User: A metal-sensitive transcriptional regulator from Bacillota offers a largely helical surface, with nonpolar patches bordered by charged side chains. How does a binder cover those patches while accommodating the charges? I have the target and a 77-residue minibinder.

Target, possibly one domain of the protein: MIDKEKMSHELKNRLNRIEGQVRGVHKLIDNQATCEDVLIQLAAIKAAVEQVGMKVLGCYMADAVAAQVQQGQDPTSSIDQAIKLLGRLG

Starting binder: MSKEELVEKLKKLYLKLAKKLTKRFRKTLKDDPIFSKAMSDEKIEKMVEEFKKQAEELGKELLESMIKTLEEVIEKN

Predicted structure:
């Protein structure tokens, strides 16, 4: 059984780091940082948000696979279809 | 289906996801004039490489967590 409390805690930790990165942009603007410095930090925030998305999607896929296995179902075709779909999305 | 076969397919899935997200992140920075005009190609590739490392590490963490869960489910059934 997947531990939802541990997953939630790890997701919230990542979001806390993102909150700190946003505060970092406030400081850059207050310190009259260059447009490049601000944009680099914003790109870093975008990267961090995408990593949270990967973790959420990964957890959903893991939950689906675990449920299928626990019910005696074979998740192989569903996993193969997901891999194939990801390869087609450019 | 054996546990080893399931683990290998899950590894492929998480690696494909990490690669797809890395490709999208690179495209976002290189194709958007807001980022591509303000940042050198060298800085963009450095950020993309860091993104790739983090995505691959996250994929490993997800796989490890899933292996532990599957072992518990299989052993109880």
């Amino acid at each position: 059984m997947i531990d939802k409390e541990k997953m939630s805690h790890e997701l919230k930790n990542r979001l806390n780091r993102i909150e700190g990165q946003v505060r970092g942009v406030h400081k850059l603007i207050d310190n009259q940082a260059t447009c490049e410095d601000v944009l680099i930090q914003l790109a870093a925030i975008k990267a961090a948000v995408e990593q949270v998305g990967m973790k959420v999607l990964g957890c959903y896929m893991a939950d689906a696979v675990a449920a299928q296995v626990q019910q005696g179902q074979d998740p192989t075709s569903s996993i193969d279809q997901a891999i194939k779909l990801l390869g087609r999305l450019g | 289906m054996s546990k080893e076969e399931l683990v290998e397919k899950l590894k492929k899935l998480y690696l494909k996801l990490a690669k797809k997200l890395t490709k999208r992140f690179r495209k976002t920075l290189k194709d958007d004039p807001i980022f591509s005009k303000a940042m050198s190609d060298e800085k963009i590739e450095k950020m993309v490489e860091e993104f790739k490392k983090q995505a691959e590490e996250l994929g490993k963490e997800l796989l490890e967590s899933m292996i532990k869960t599957l072992e518990e489910v299989i052993e109880k059934n």

Model: The binder lays mostly hydrophobic side chains from three helices against the target, with a few salt bridges. All structures and binding effects here are computed and would need testing by experiment. Each mutant carries one substitution in the binder and is compared with the template, the best design up to that point.

User: Does L13H improve binding, or is it a liability?

Model: It's a predicted liability. L13, in the binder's first helix, packs against target M61, A82 and I83. With histidine there, the complex cannot be placed reliably, so its new contacts are unknown. A polar ring is probably a poor match for this greasy patch. Leucine stays.

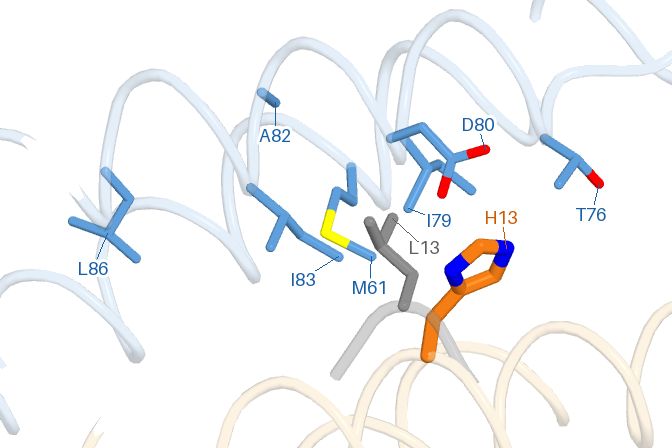
L13H near target M61, A82 and I83, with the old side chain gray, the new one orange and target residues blue. Here and below, any dashes link polar atoms that lie close in one sampled model; the text goes by what most predictions agree on, which may be fewer bonds.

User: Is binding lower or higher after M66A?

Model: Higher, by prediction. The third-helix methionine lies against target A62, V65 and A66, whereas alanine only grazes A62. Binder L70 now reaches target A66, although binder L58 loses target R14. Removing bulk may let the helix settle more comfortably. M66A enters the template.

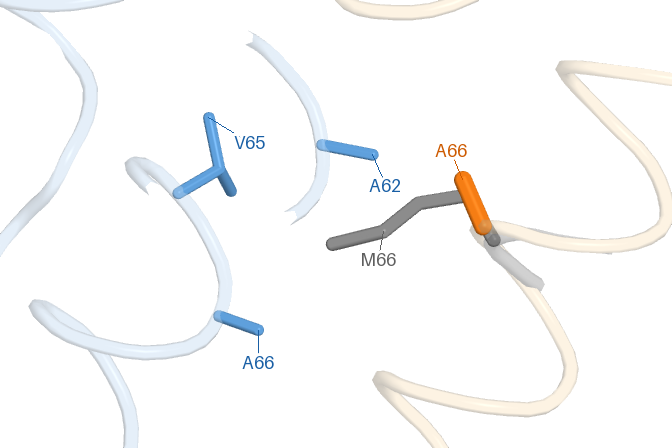
M66A beside target A62, V65 and A66.

User: F51N: keep or toss, binding-wise?

Model: Toss; modelled binding worsens. F51, in the third helix, covers target A47, E50 and Q51, and its backbone hydrogen-bonds to Q51. Asparagine merely brushes A47 and Q51. Contacts appear elsewhere, including binder F25 against target A43, but apparently cannot replace the ring's broad nonpolar face.

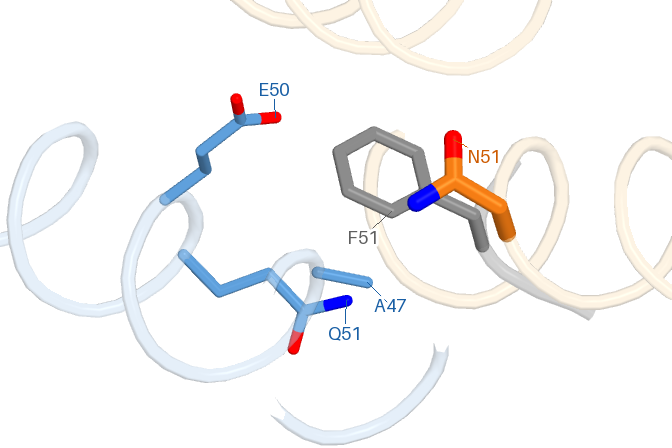
F51N with target A47, E50 and Q51.

User: Is E64L deleterious to binding?

Model: No, it is predicted to be neutral. Neither side chain at this third-helix position makes lasting contact with the target. Binder T69 gains a hydrogen bond to the backbone of target M1, without evident benefit. The template keeps glutamate.

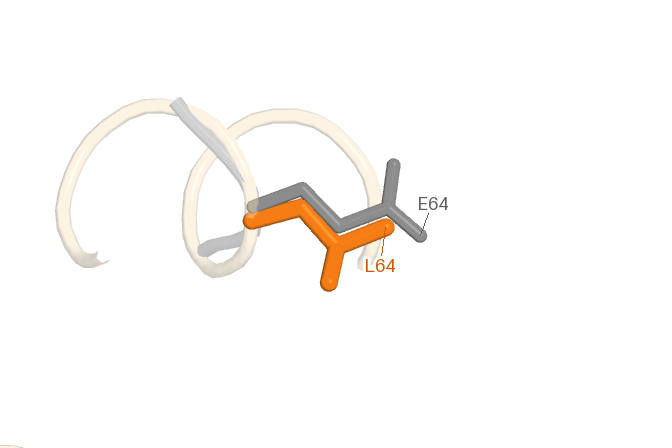
E64L, with no target residue close enough to draw.

User: Relative to the template, is K9L a tighter or a looser binder?

Model: Neither; computed affinity is about the same. K9, in the first helix, rests on target T76 and I79 and forms a salt bridge with D80. Leucine retains only I79. The bridge may be worth little because water competes for both charges. Lysine remains.

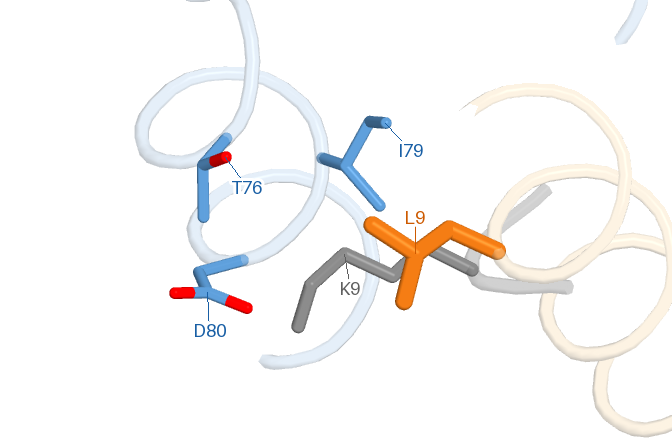
K9L near target T76, I79 and D80.

User: Does L21F help binding or hurt it?

Model: It helps, in the prediction. This first-helix leucine contacts only target M54, while phenylalanine spreads across E50, G53, M54 and L57. Glycine has no side chain, so G53 plausibly leaves a hollow for the ring. Binder K20 also gains a hydrogen bond to the backbone of target L89, while binder F51 loses its bond to target Q51. L21F joins M66A in the template.

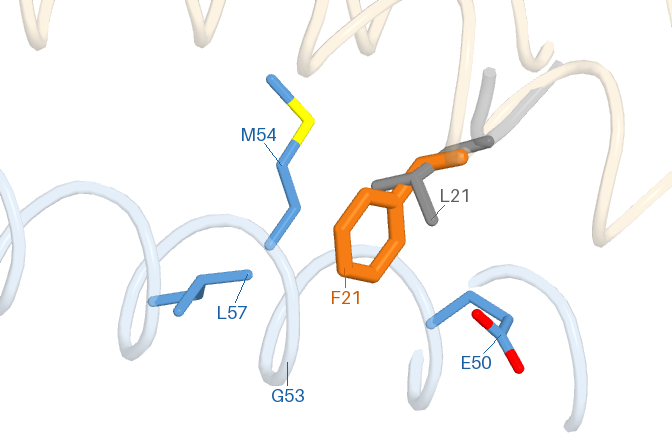
L21F against target E50, G53, M54 and L57.

User: Does L58I lower or raise binding?

Model: Neither; the estimate is essentially unchanged. In the third helix, isoleucine keeps leucine's contacts with target M54 and K55 and adds R14 and Q51. Binder E61 pairs with target K55 but also approaches the like-charged target E10, and some first-helix packing disappears. Gains and losses may cancel, and leucine stays.

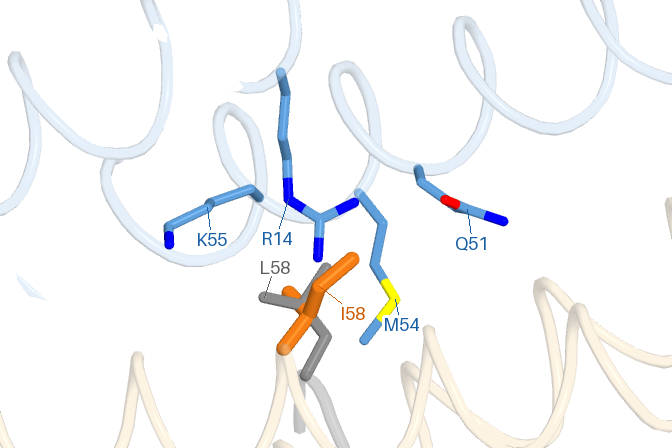
L58I among target R14, Q51, M54 and K55.

User: Would you keep or toss K9H?

Model: Either, as predicted binding is unaffected. Histidine still lies against target T76 and I79, and a hydrogen bond to D80 replaces the salt bridge. As with leucine, that charge pair seems dispensable. The template retains K9.

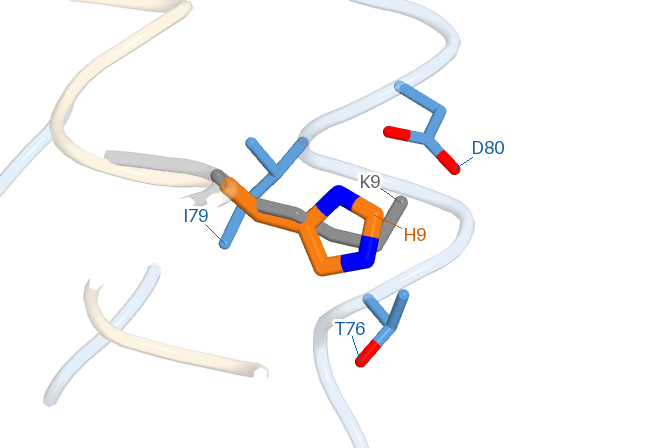
K9H beside target T76, I79 and D80.

User: Is L29R deleterious?

Model: Yes, strongly so in the model. L29, in the first helix, only skims target A43. Arginine finds no stable contact, and the binder adopts a different pose. Such a light contact hardly explains so large a loss; perhaps the long, charged side chain disrupts the binder's own packing. The substitution is dropped.

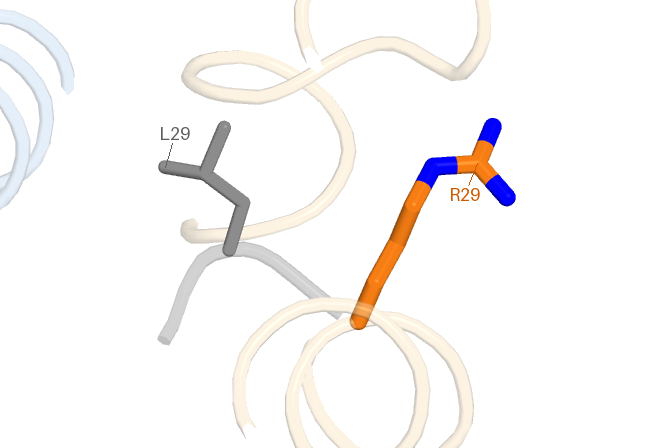
L29R with the old binder laid onto the new pose, and no target residue close enough to draw.

User: Is V73T tighter or looser than the template?

Model: Neither; expected affinity roughly matches. Near the end of the third helix, both residues sit against target V69 and Q70. Threonine has nearly valine's shape, and its hydroxyl can probably stay hydrated at this edge. Valine remains.

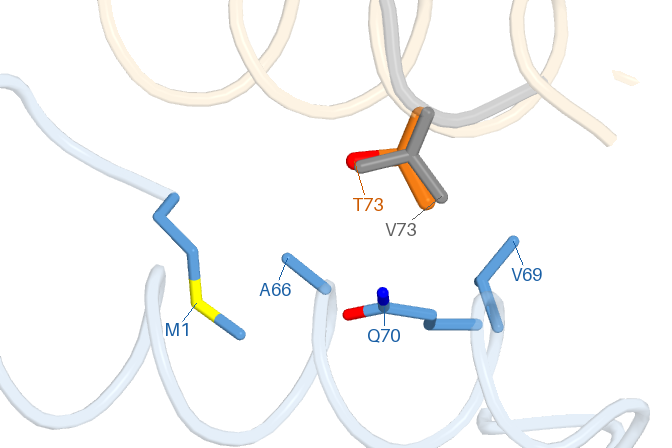
V73T near target V69 and Q70.

User: Is K23R an improvement or a liability?

Model: Neither; it is computed to be neutral. This first-helix lysine touches the target's terminal G90 and hydrogen-bonds to its backbone. Arginine holds no lasting contact. Binder K20 also loses G90, while binder K16 gains target I83. Gripping the chain end seems to add little, and K23 stays.

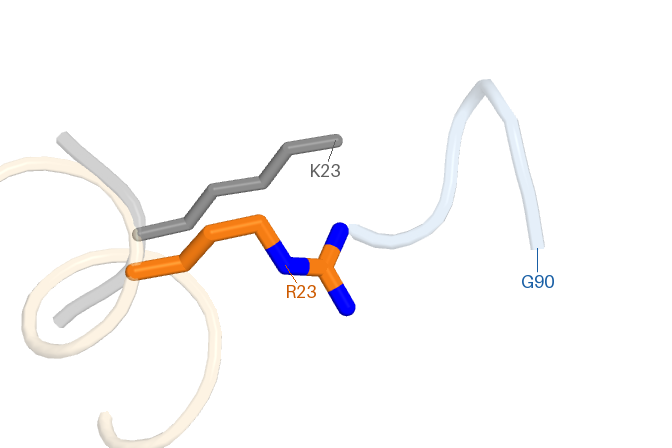
K23R beside target G90.

User: Is binding lower or higher with K9Y?

Model: Neither; it is predicted to be much the same. Tyrosine keeps target I79 but gives up T76 and D80. Binder M1 and L10 lose some packing, while binder R24 gains a hydrogen bond to the backbone of target L89. Position 9 appears to accept quite different chemistries, and the template is unchanged.

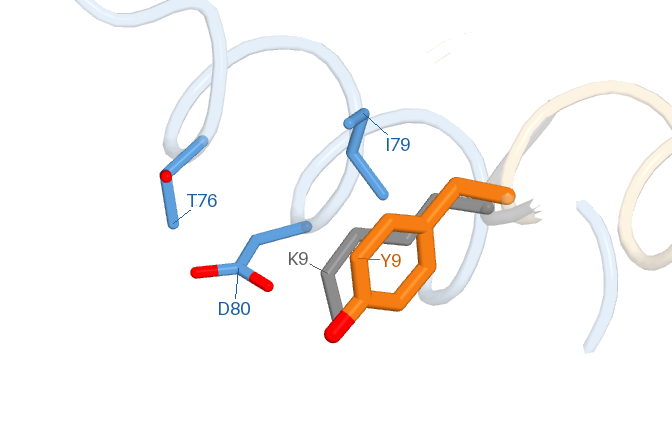
K9Y with target T76, I79 and D80.

User: F35L: keep or toss?

Model: Toss; predicted binding worsens. F35, in the second helix, spans target L39, A43 and K46, while leucine reaches only L39. Binder Q54 also loses its packing and hydrogen bond with target Q51. Leucine may fit this space less well than the ring does.

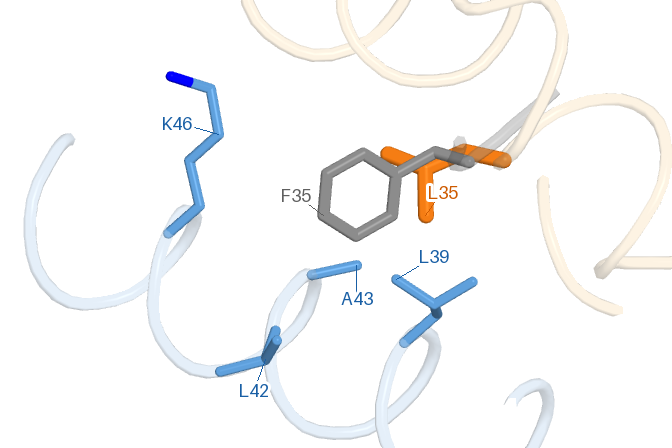
F35L near target L39, L42, A43 and K46.

User: Does F35M harm binding?

Model: No, it is neutral in the model. Methionine also contacts only target L39, so losing A43 and K46 cannot alone explain the leucine result. Its flexible, unbranched chain may fit more easily, and binder Q54 keeps its hold on target Q51, but the contacts don't settle the cause. Phenylalanine stays.

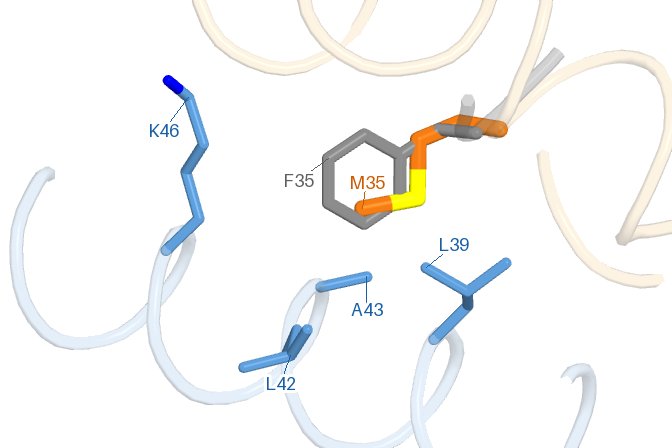
F35M near target L39, L42, A43 and K46.

User: Compared with the template, does T28S bind more tightly or more loosely?

Model: More tightly, by prediction. This first-helix threonine packs against target K46, which serine scarcely reaches. However, binder L29 now packs against target A43 and K46, and binder F35 gains target L42. Removing a methyl group plausibly lets these hydrophobic neighbors move closer. T28S is carried forward with M66A and L21F.

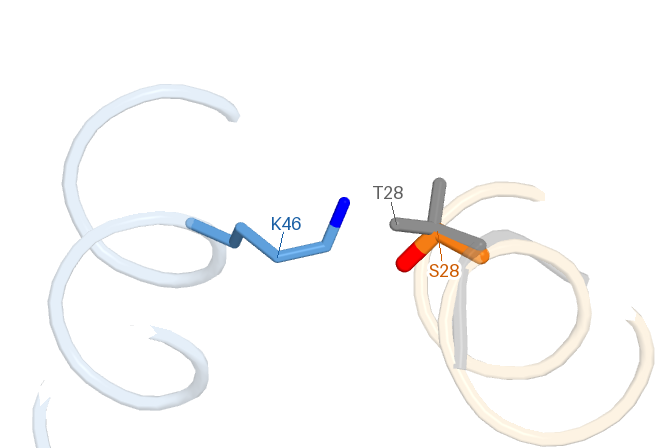
T28S beside target K46.

User: Does T69R improve binding or impair it?

Model: Neither; the computed effect is neutral. The third-helix threonine is in faint contact with target D3 and A66. Arginine lies along target A62 and D63 and forms a salt bridge with D63, while binder A38 loses target L39. The cost of desolvating and ordering arginine may offset the bridge. Threonine remains.

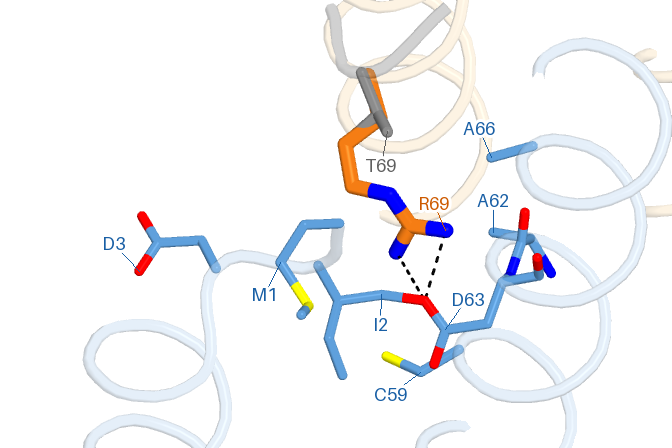
T69R near target D3, A62, D63 and A66.

User: Does binding fall or rise after F25Y?

Model: Neither; modelled binding is essentially the same. Both rings pack from the first helix against target K46 and A47, and tyrosine adds a hydrogen bond to the backbone of A43. Binder M47 gains target I40, while binder A38 loses target L39. The new bond may only replace bonds to water, and F25 stays.

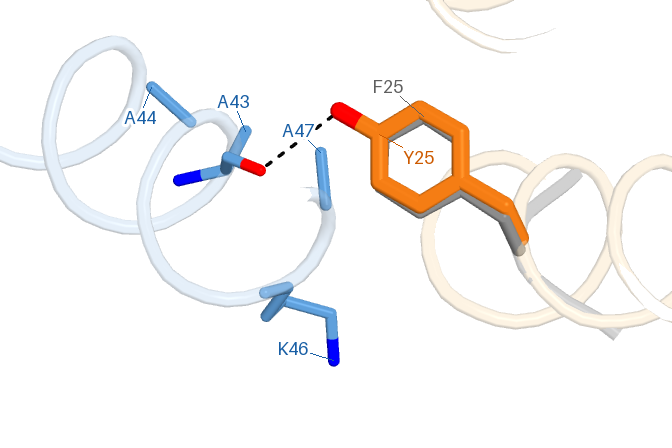
F25Y with target A43, K46 and A47.

User: And M1R, keep or toss?

Model: Either; binding is expected to be unaffected. At the binder's N-terminal loop, packing against target T76 gives way to a salt bridge with target D74. Binder K9 gains packing on target D80, while binder L70 loses target V65. A bridge from a chain end probably contributes little. Methionine is retained.

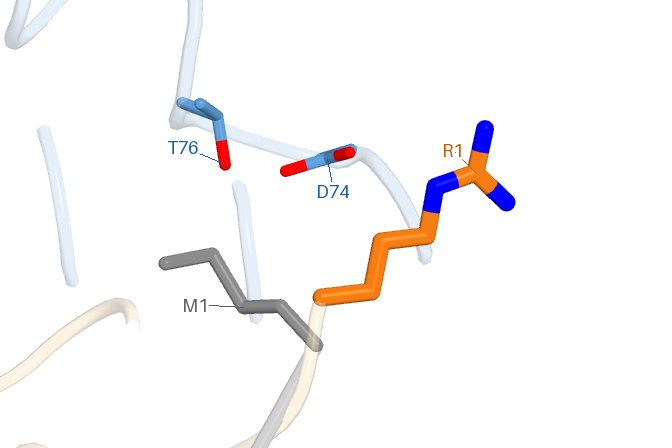
M1R near target D74 and T76.

User: Which design is best overall?

Model: The one carrying L21F+T28S+M66A. Its interface is modelled with confidence, and it is predicted to bind far better than the starting design.

Final binder: MSKEELVEKLKKLYLKLAKKFTKRFRKSLKDDPIFSKAMSDEKIEKMVEEFKKQAEELGKELLESAIKTLEEVIEKN

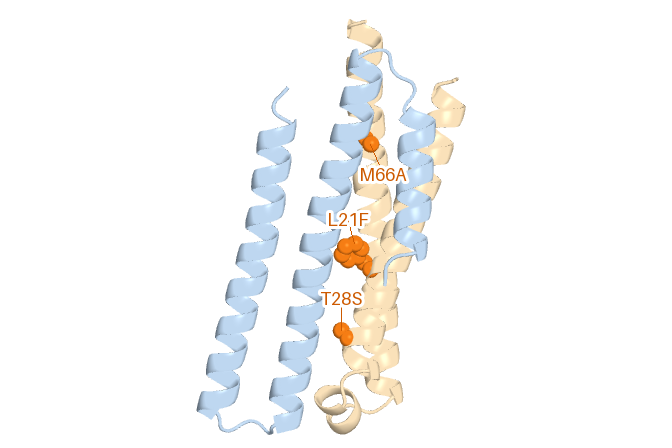
The whole final complex, with the target pale blue, the binder pale orange and the side chains that differ from the start as orange spheres.

User: What does this target want from a binder?

Model: The predictions favor close nonpolar packing along its helices. That means leucine at binder position 13 against target M61, A82 and I83, and phenylalanine at 21 over target G53 and M54 and at 51 over target A47 and Q51. Position 35, against target L39, suits phenylalanine or methionine, and 29 suits leucine beside target A43. Binder L10, Y14, L17 and L62 extend this surface, although no mutant tests them.

Smaller side chains are favored at binder positions 28 and 66, apparently because they let neighbors pack better. Positions 9, 23, 64, 69 and 73 tolerate the changes tried, and the salt bridges introduced at 1 and 69 bring no predicted gain. The predictions argue against polar replacements such as L13H and F51N, against leucine at 35, and most strongly against arginine at 29.